Designing a minibinder against a COQ10 START domain protein

The target is a coenzyme Q-binding protein COQ10 START domain-containing protein from Aspergillaceae, possibly just one domain of it: MIETQVEIAAPPSKVREVLLDFSKYPEWHVSTFHLLKAKNSTKTLATLIPGDVICCGIDGMKFDAKITENSENLFQWQGPPVAGLVAGLHSFYILSTKDGSATILKQTEEFTGALAFLMGPSLLGRKLVGQYRRFNADLKRRVEELESKDGTAAGAYNT

The starting binder has 65 residues: SKLIELQILLALLQDIRAFARRKLAEYEAMKGGSDKVDQTIVMLIYIISLLTDKIDEVKEEIARQ

The predicted pose of the binder on its target:
Amino acid sequence: MIETQVEIAAPPSKVREVLLDFSKYPEWHVSTFHLLKAKNSTKTLATLIPGDVICCGIDGMKFDAKITENSENLFQWQGPPVAGLVAGLHSFYILSTKDGSATILKQTEEFTGALAFLMGPSLLGRKLVGQYRRFNADLKRRVEELESKDGTAAGAYNT
Amino acid sequence: SKLIELQILLALLQDIRAFARRKLAEYEAMKGGSDKVDQTIVMLIYIISLLTDKIDEVKEEIARQ
Repeated sequence: MIETQVEIAAPPSKVREVLLDFSKYPEWHVSTFHLLKAKNSTKTLATLIPGDVICCGIDGMKFDAKITENSENLFQWQGPPVAGLVAGLHSFYILSTKDGSATILKQTEEFTGALAFLMGPSLLGRKLVGQYRRFNADLKRRVEELESKDGTAAGAYNT
Repeated sequence: SKLIELQILLALLQDIRAFARRKLAEYEAMKGGSDKVDQTIVMLIYIISLLTDKIDEVKEEIARQ
């Protein structure tokens, strides 16, 4: 299992909004996650429900996955089995801190199948850990920049 | 020993890569038959590249023993 996390100085709803707006990704993240799109053209990432298909382009992989959860606190998909050998369950947990002013973003991958052991963080999964940590850092930077601007626009610093 | 452990790991990774290459060849024979086949080809190529990178890393570590 791969598990990464970061603390973001913004409410969970802001983090989720930025995470699910793939049209803006070129402004802040131009590496690992280069395609996230609802397969049904009438839907957005925000309107996907369990069983819906998401088209993913992640590093050198391109595949269609099934949404398993899409709530305030969890955006999750089940990747397809690769030749019946290995499949990944990709999760973004969007968790509020105790006072609600910040977010713990947890990005995880749970592997199943006969070759799942290869994807551990000490083997092939080491590359994924680094990529997910970079994504987490890019998301944190983007959200905190936007939150700072919103606070300035809303007059938070003037009070 | 550390060298023996690395040599066992190298042999395992090479066997798995050989297996993945055989699977890739099976799917490449069906190329263009469906989107699922074509997606599996892309994903097998990616897994083989990850295995190759790790194999090279282990070989370098063996050379340092």

The site is largely hydrophobic. The target contributes M61 and F63 on a strand, P80, V82, A83, L85, L115, L123 and L124 on loops, and L118 on a helix, with charged groups such as D59 and R126 alongside. The binder meets it with helix 2 and part of helix 1. Every structure and outcome here is computed, not measured. Replacements are always in the binder, and each round builds on the current lead, initially the starting design.

Round 1. L12, on binder helix 1, only grazes target F117. Does L12T retain, exceed or fall short of the current lead's binding? Prediction: it retains it. Threonine makes no steady contact, and binder L50 loses target K127. Such a marginal leucine probably contributes little. The lead stands.

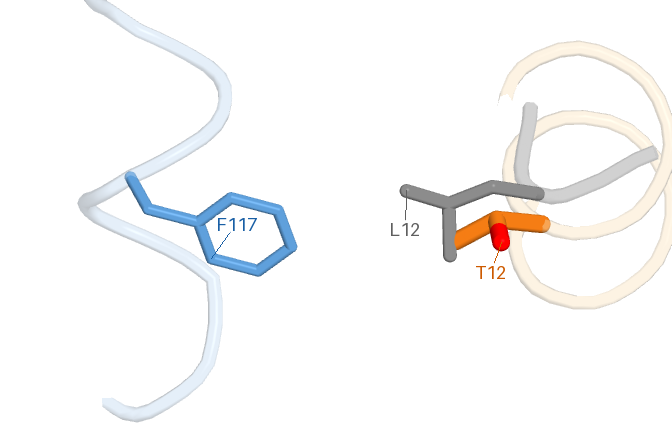
L12T beside target F117, with the old side chain gray, the new one orange and target residues blue. These views use one predicted model apiece and draw its polar contacts as dashes; some don't hold up in repeat predictions, and the text doesn't count them.

Round 2. L50, on binder helix 2, rests against target L124 and K127. Is L50I worth synthesizing for tighter binding? Prediction: no, it probably binds worse. No reliable pose emerges, and L50 stays. Isoleucine branches next to the backbone, which may spoil the fit despite its equal size.

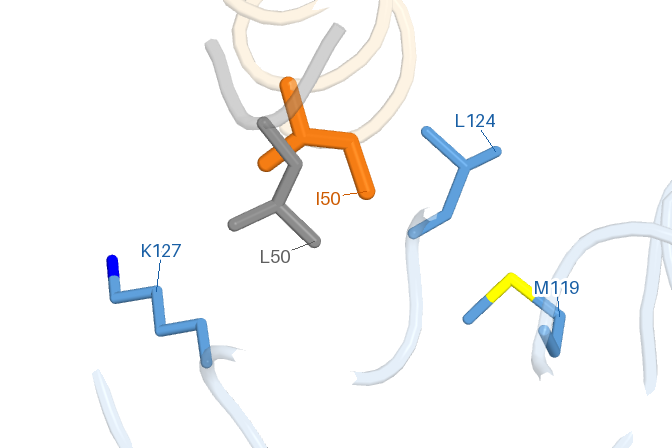
L50I with target M119, L124 and K127.

Round 3. Y46, on binder helix 2, hydrogen-bonds to target D59 and lies against D59, G60 and M61. Could Y46F cost the binder some grip? Prediction: yes, the grip loosens. The binder cannot be placed with confidence, and the replacement is dropped. Phenylalanine lacks the hydroxyl, suggesting that D59 needs a hydrogen-bond donor.

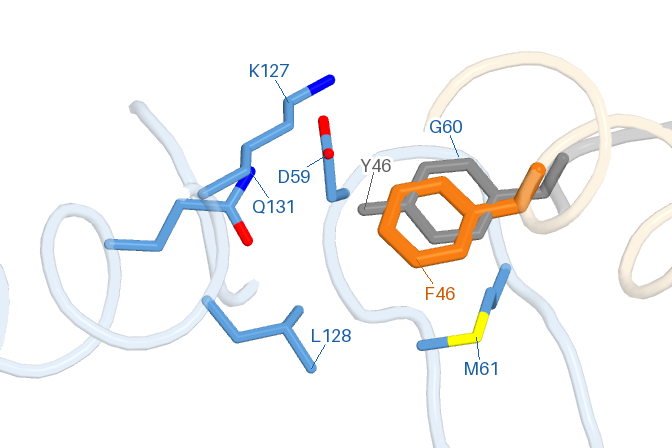
Y46F with target D59, G60, M61 and nearby residues.

Round 4. Q39, on binder helix 2, touches target F63 and D64. How does Q39P compare with the current lead? Prediction: it falls far short. With no dependable pose, Q39 stays. Proline lacks a backbone NH and restricts backbone geometry, so it may distort this helix.

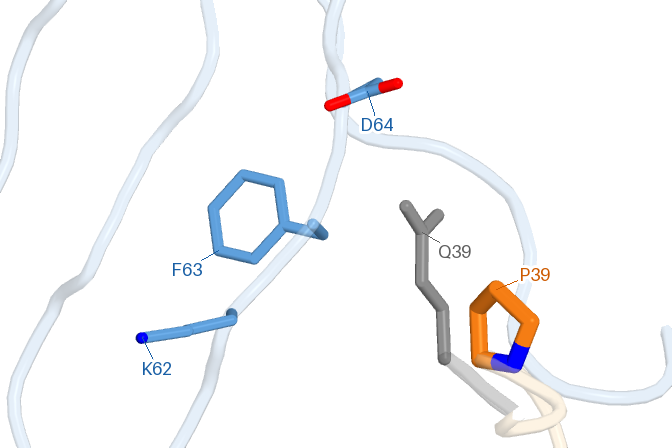
Q39P with target K62, F63 and D64.

Round 5. On binder helix 2, M43 contacts target F63, P80 and V82, while L51 contacts L124. Is M43R/L51F worth making? Prediction: yes, it likely binds far better. R43 keeps methionine's partners, adds M61 and hydrogen-bonds to the P80 backbone. F51 spans L115, L118 and L124. Binder Q39 also gains target K62, while Y46 loses G60. Arginine plausibly combines a greasy stem with a polar anchor, and the ring may fill space among the leucines, but their contributions cannot be separated. Both enter the current lead.

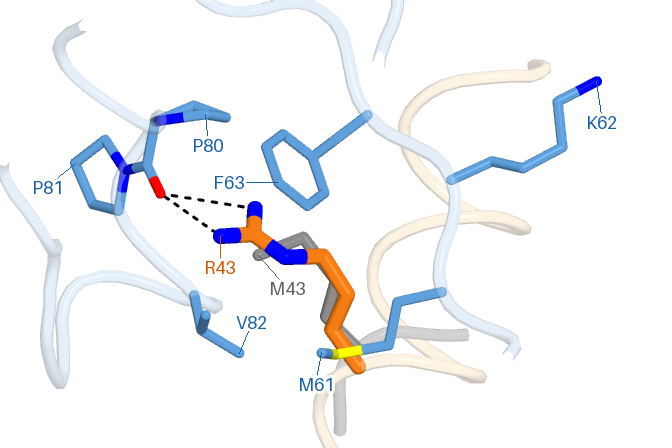
M43R with target M61, F63, P80, V82 and their neighbors.

Round 6. L9, on binder helix 1, has no steady target contact, and V42, on helix 2, brushes target G60 and M61. Could L9M/V42A weaken the grip? Prediction: yes, it loosens greatly. M9 skims L123, A42 still brushes the same residues, and binder Y46 loses its hydrogen bond to target D59. Valine may help position that tyrosine, though either replacement could be responsible. Neither is kept.

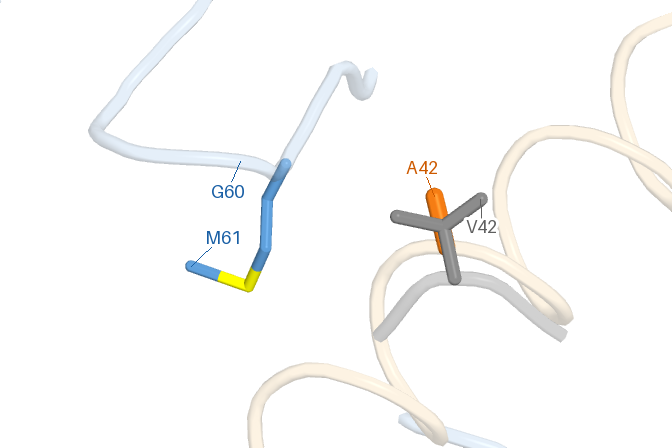
V42A with target G60 and M61.

Round 7. E57, on binder helix 2, forms a salt bridge with target R126. Does E57D match, beat or trail the current lead? Prediction: it roughly matches it. The shorter aspartate holds no steady contact, and binder I16 loses target L115. The bridge therefore seems dispensable, perhaps because water competes for these charges. The lead keeps E57.

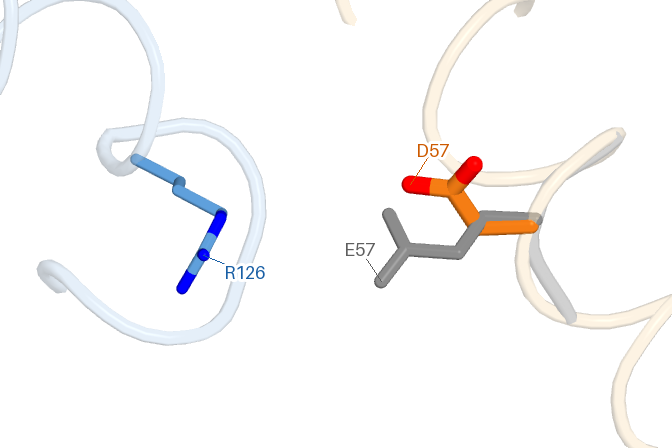
E57D with target R126.

Round 8. Back on binder helix 1, L9 lacks a steady partner and L12 grazes target F117. Would L9P/L12V repay synthesis? Prediction: no, it probably binds far worse. Neither new residue engages the target steadily, although binder I8 picks up target L123. Since threonine is tolerated at 12, a helix disrupted by proline is the likelier, though unproven, cause. The lead is unchanged.

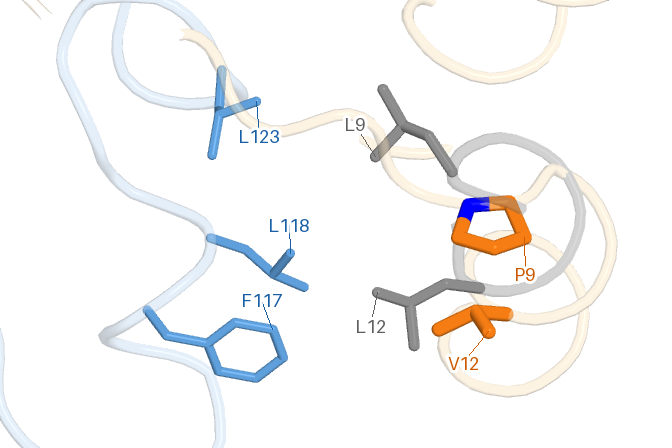
L9P/L12V with target F117, L118 and L123.

Round 9. Binder I16, on helix 1, touches target L115, while R43 contacts M61, F63, P80 and V82 and bonds to the P80 backbone. Could I16L/R43Y cost some grip? Prediction: yes, a great deal. No trustworthy pose is found, and both are discarded. A rigid tyrosine may be unable to mimic arginine's reach, but leucine could share the blame.

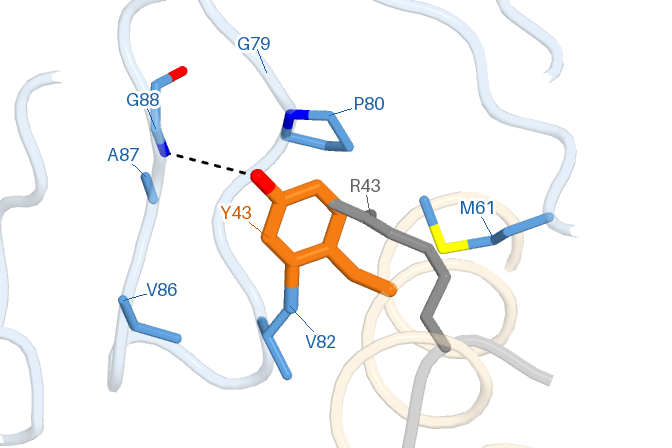
R43Y with target M61, P80, V82 and surrounding residues.

Round 10. Binder I16 still leans on target L115. Does I16M retain, exceed or fall short of the current lead's binding? Prediction: it exceeds it. M16 reaches both L115 and L118, and binder K23 gains target L85. A long, flexible, unbranched side chain probably settles better between these leucines. I16M joins the current lead.

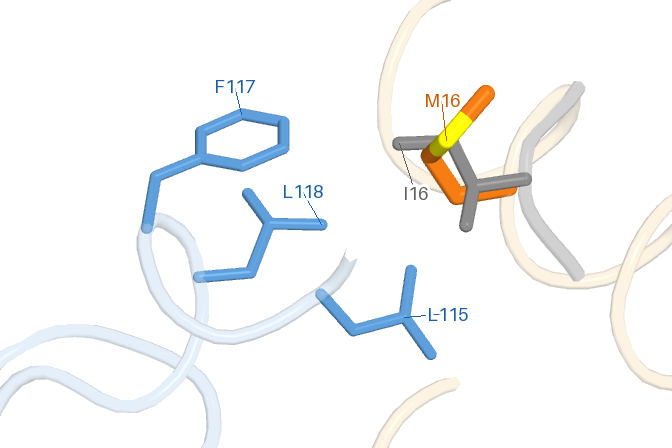
I16M with target L115, F117 and L118.

Round 11. On binder helix 2, T40 meets target A83, and F51 sits against L115, L118 and L124. Is T40I/F51W worth synthesizing? Prediction: no, it likely binds much worse. The pose becomes uncertain, and neither is adopted. Tryptophan may overfill the leucine patch, or isoleucine may be unsuitable beside A83.

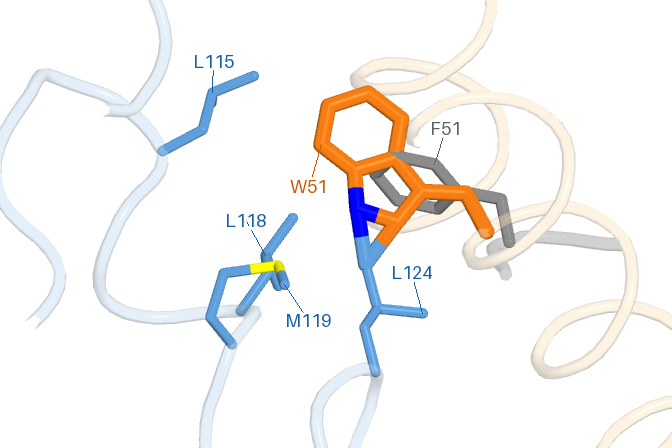
F51W with target L115, L118, M119 and L124.

Round 12. F19, on binder helix 1, contacts target L85, while Y46 hydrogen-bonds to D59 and rests on D59 and M61. Could F19L/Y46W loosen the hold? Prediction: no, it tightens. L19 keeps L85, and W46 preserves tyrosine's contacts while adding L128. Binder K23 gains target A83, and V42 settles onto M61. Unlike phenylalanine, tryptophan can still donate a hydrogen bond, and it offers more surface, a plausible benefit that this pair does not isolate. Both join the current lead.

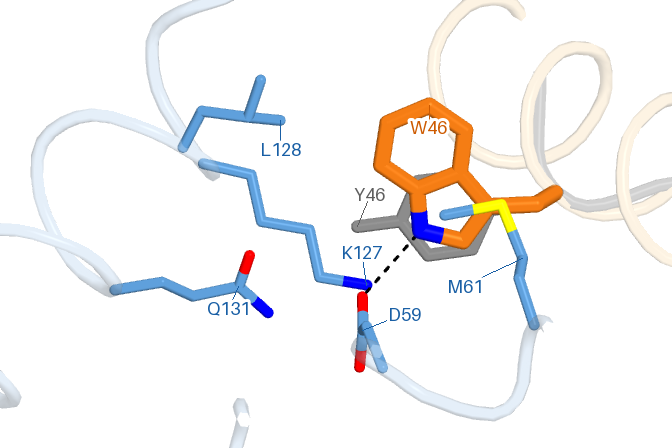
Y46W with target D59, M61, L128 and nearby residues.

Round 13. Binder M16 contacts target L115 and L118, and L44, on helix 2, covers V82 and A83. Where does M16Y/L44H stand against the current lead? Prediction: far short of it. Y16 keeps both leucines, but H44 loses V82. Binder K23 and Y27 let go of target A83, and K23 of L85 too, while L13 gains L124. Polar histidine may suit this hydrophobic loop poorly, or bulky tyrosine may shift helix 1. Both are dropped.

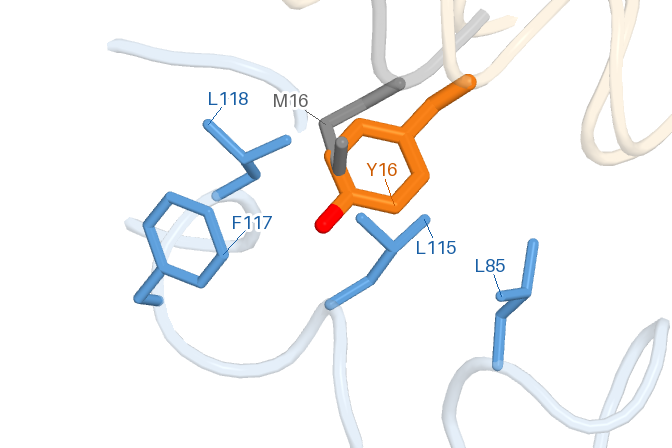
M16Y with target L85, L115, F117 and L118.

Round 14. Binder T40 touches target A83, and R43 lies along M61, F63, P80 and V82, bonding to the P80 backbone. Is T40F/R43V worth making? Prediction: no, it probably binds far worse. F40 spreads over P80, V82 and A83, and binder Q39 trades target K62 for F63 and hydrogen bonds to D64. However, V43 loses P80 altogether, and binder I47 loses V82. The new contacts may not make up for arginine's anchor, though F40 could itself hurt. The lead stands.

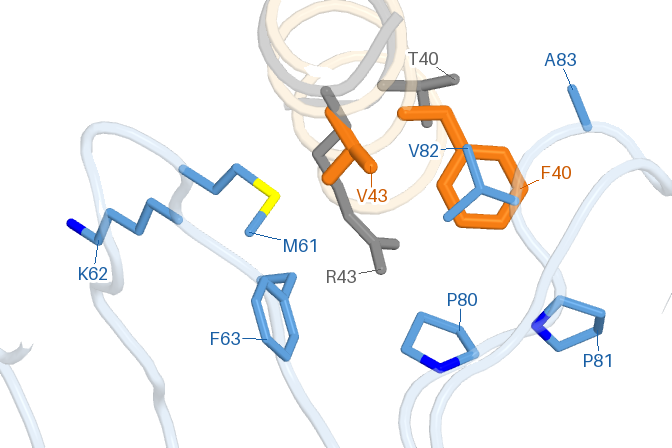
T40F/R43V with target M61, F63, P80, V82, A83 and their neighbors.

Round 15. Binder L19 rests on target L85. Could L19I cost any grip? Prediction: no, the grip stays about as before. Isoleucine only skims L85, so close packing here seems to matter little. The lead keeps L19.

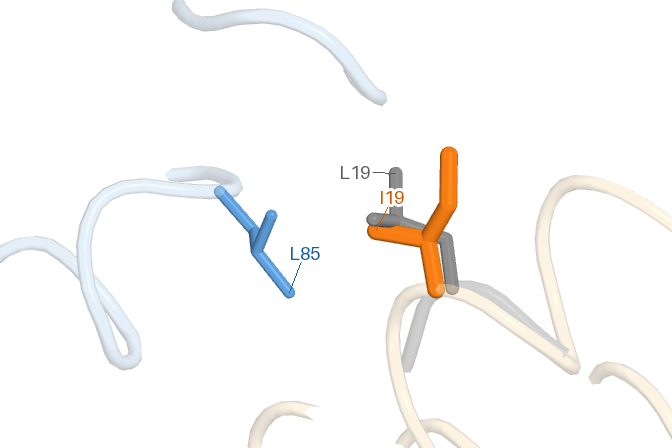
L19I with target L85.

Round 16. Binder R43 bonds to the target's P80 backbone amid M61, F63 and V82, and I47, a helical turn along, also touches V82. Does R43K/I47Q match, beat or trail the current lead? Prediction: it trails badly. No convincing pose results, and neither is kept. Lysine preserves the charge but lacks arginine's flat hydrogen-bonding group, while glutamine puts polarity against V82; either could be responsible.

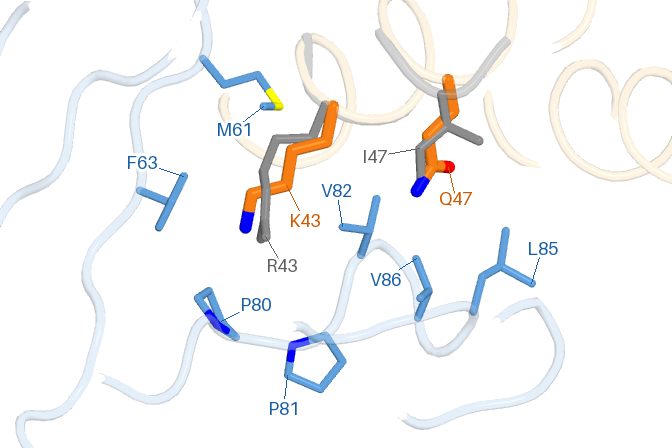
R43K/I47Q laid onto the earlier design's pose, with target M61, F63, P80, V82 and nearby residues.

The best design comes from round 12 and carries I16M/F19L/M43R/Y46W/L51F. It has a confidently modelled interface and is predicted to bind far better than the start: SKLIELQILLALLQDMRALARRKLAEYEAMKGGSDKVDQTIVRLIWIISLFTDKIDEVKEEIARQ

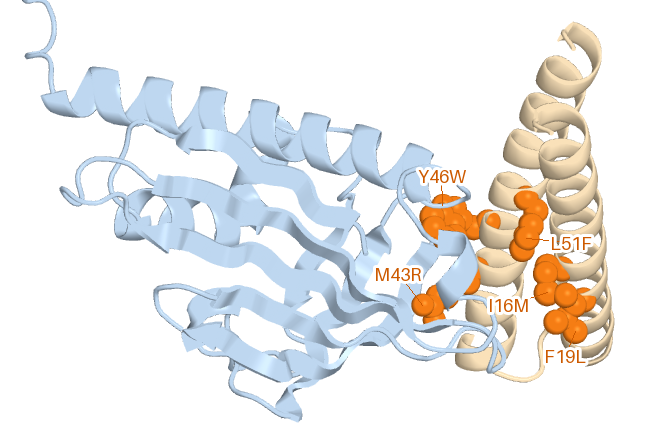
The whole final complex, with the target pale blue, the binder pale orange and side chains that differ from the start as orange spheres.

What does this target want? The predictions favor hydrophobic coverage secured by well-placed hydrogen bonds, mainly from binder helix 2. They favor arginine at 43, reaching the target's P80 backbone, and an aromatic donor at 46, facing D59. Nonpolar binder residues cover the rest: L44 and I47 against target V82, L50 against L124, and F51 with a flexible M16 against L115 and L118. Binder positions 12, 19 and 57 look more forgiving.

The predictions argue against proline in the helices, isoleucine at 50 and losing the donor at 46. More tentatively, since these replacements come only in pairs, they discourage giving up R43, shrinking V42, enlarging T40 or F51, and putting polar side chains at 44 or 47.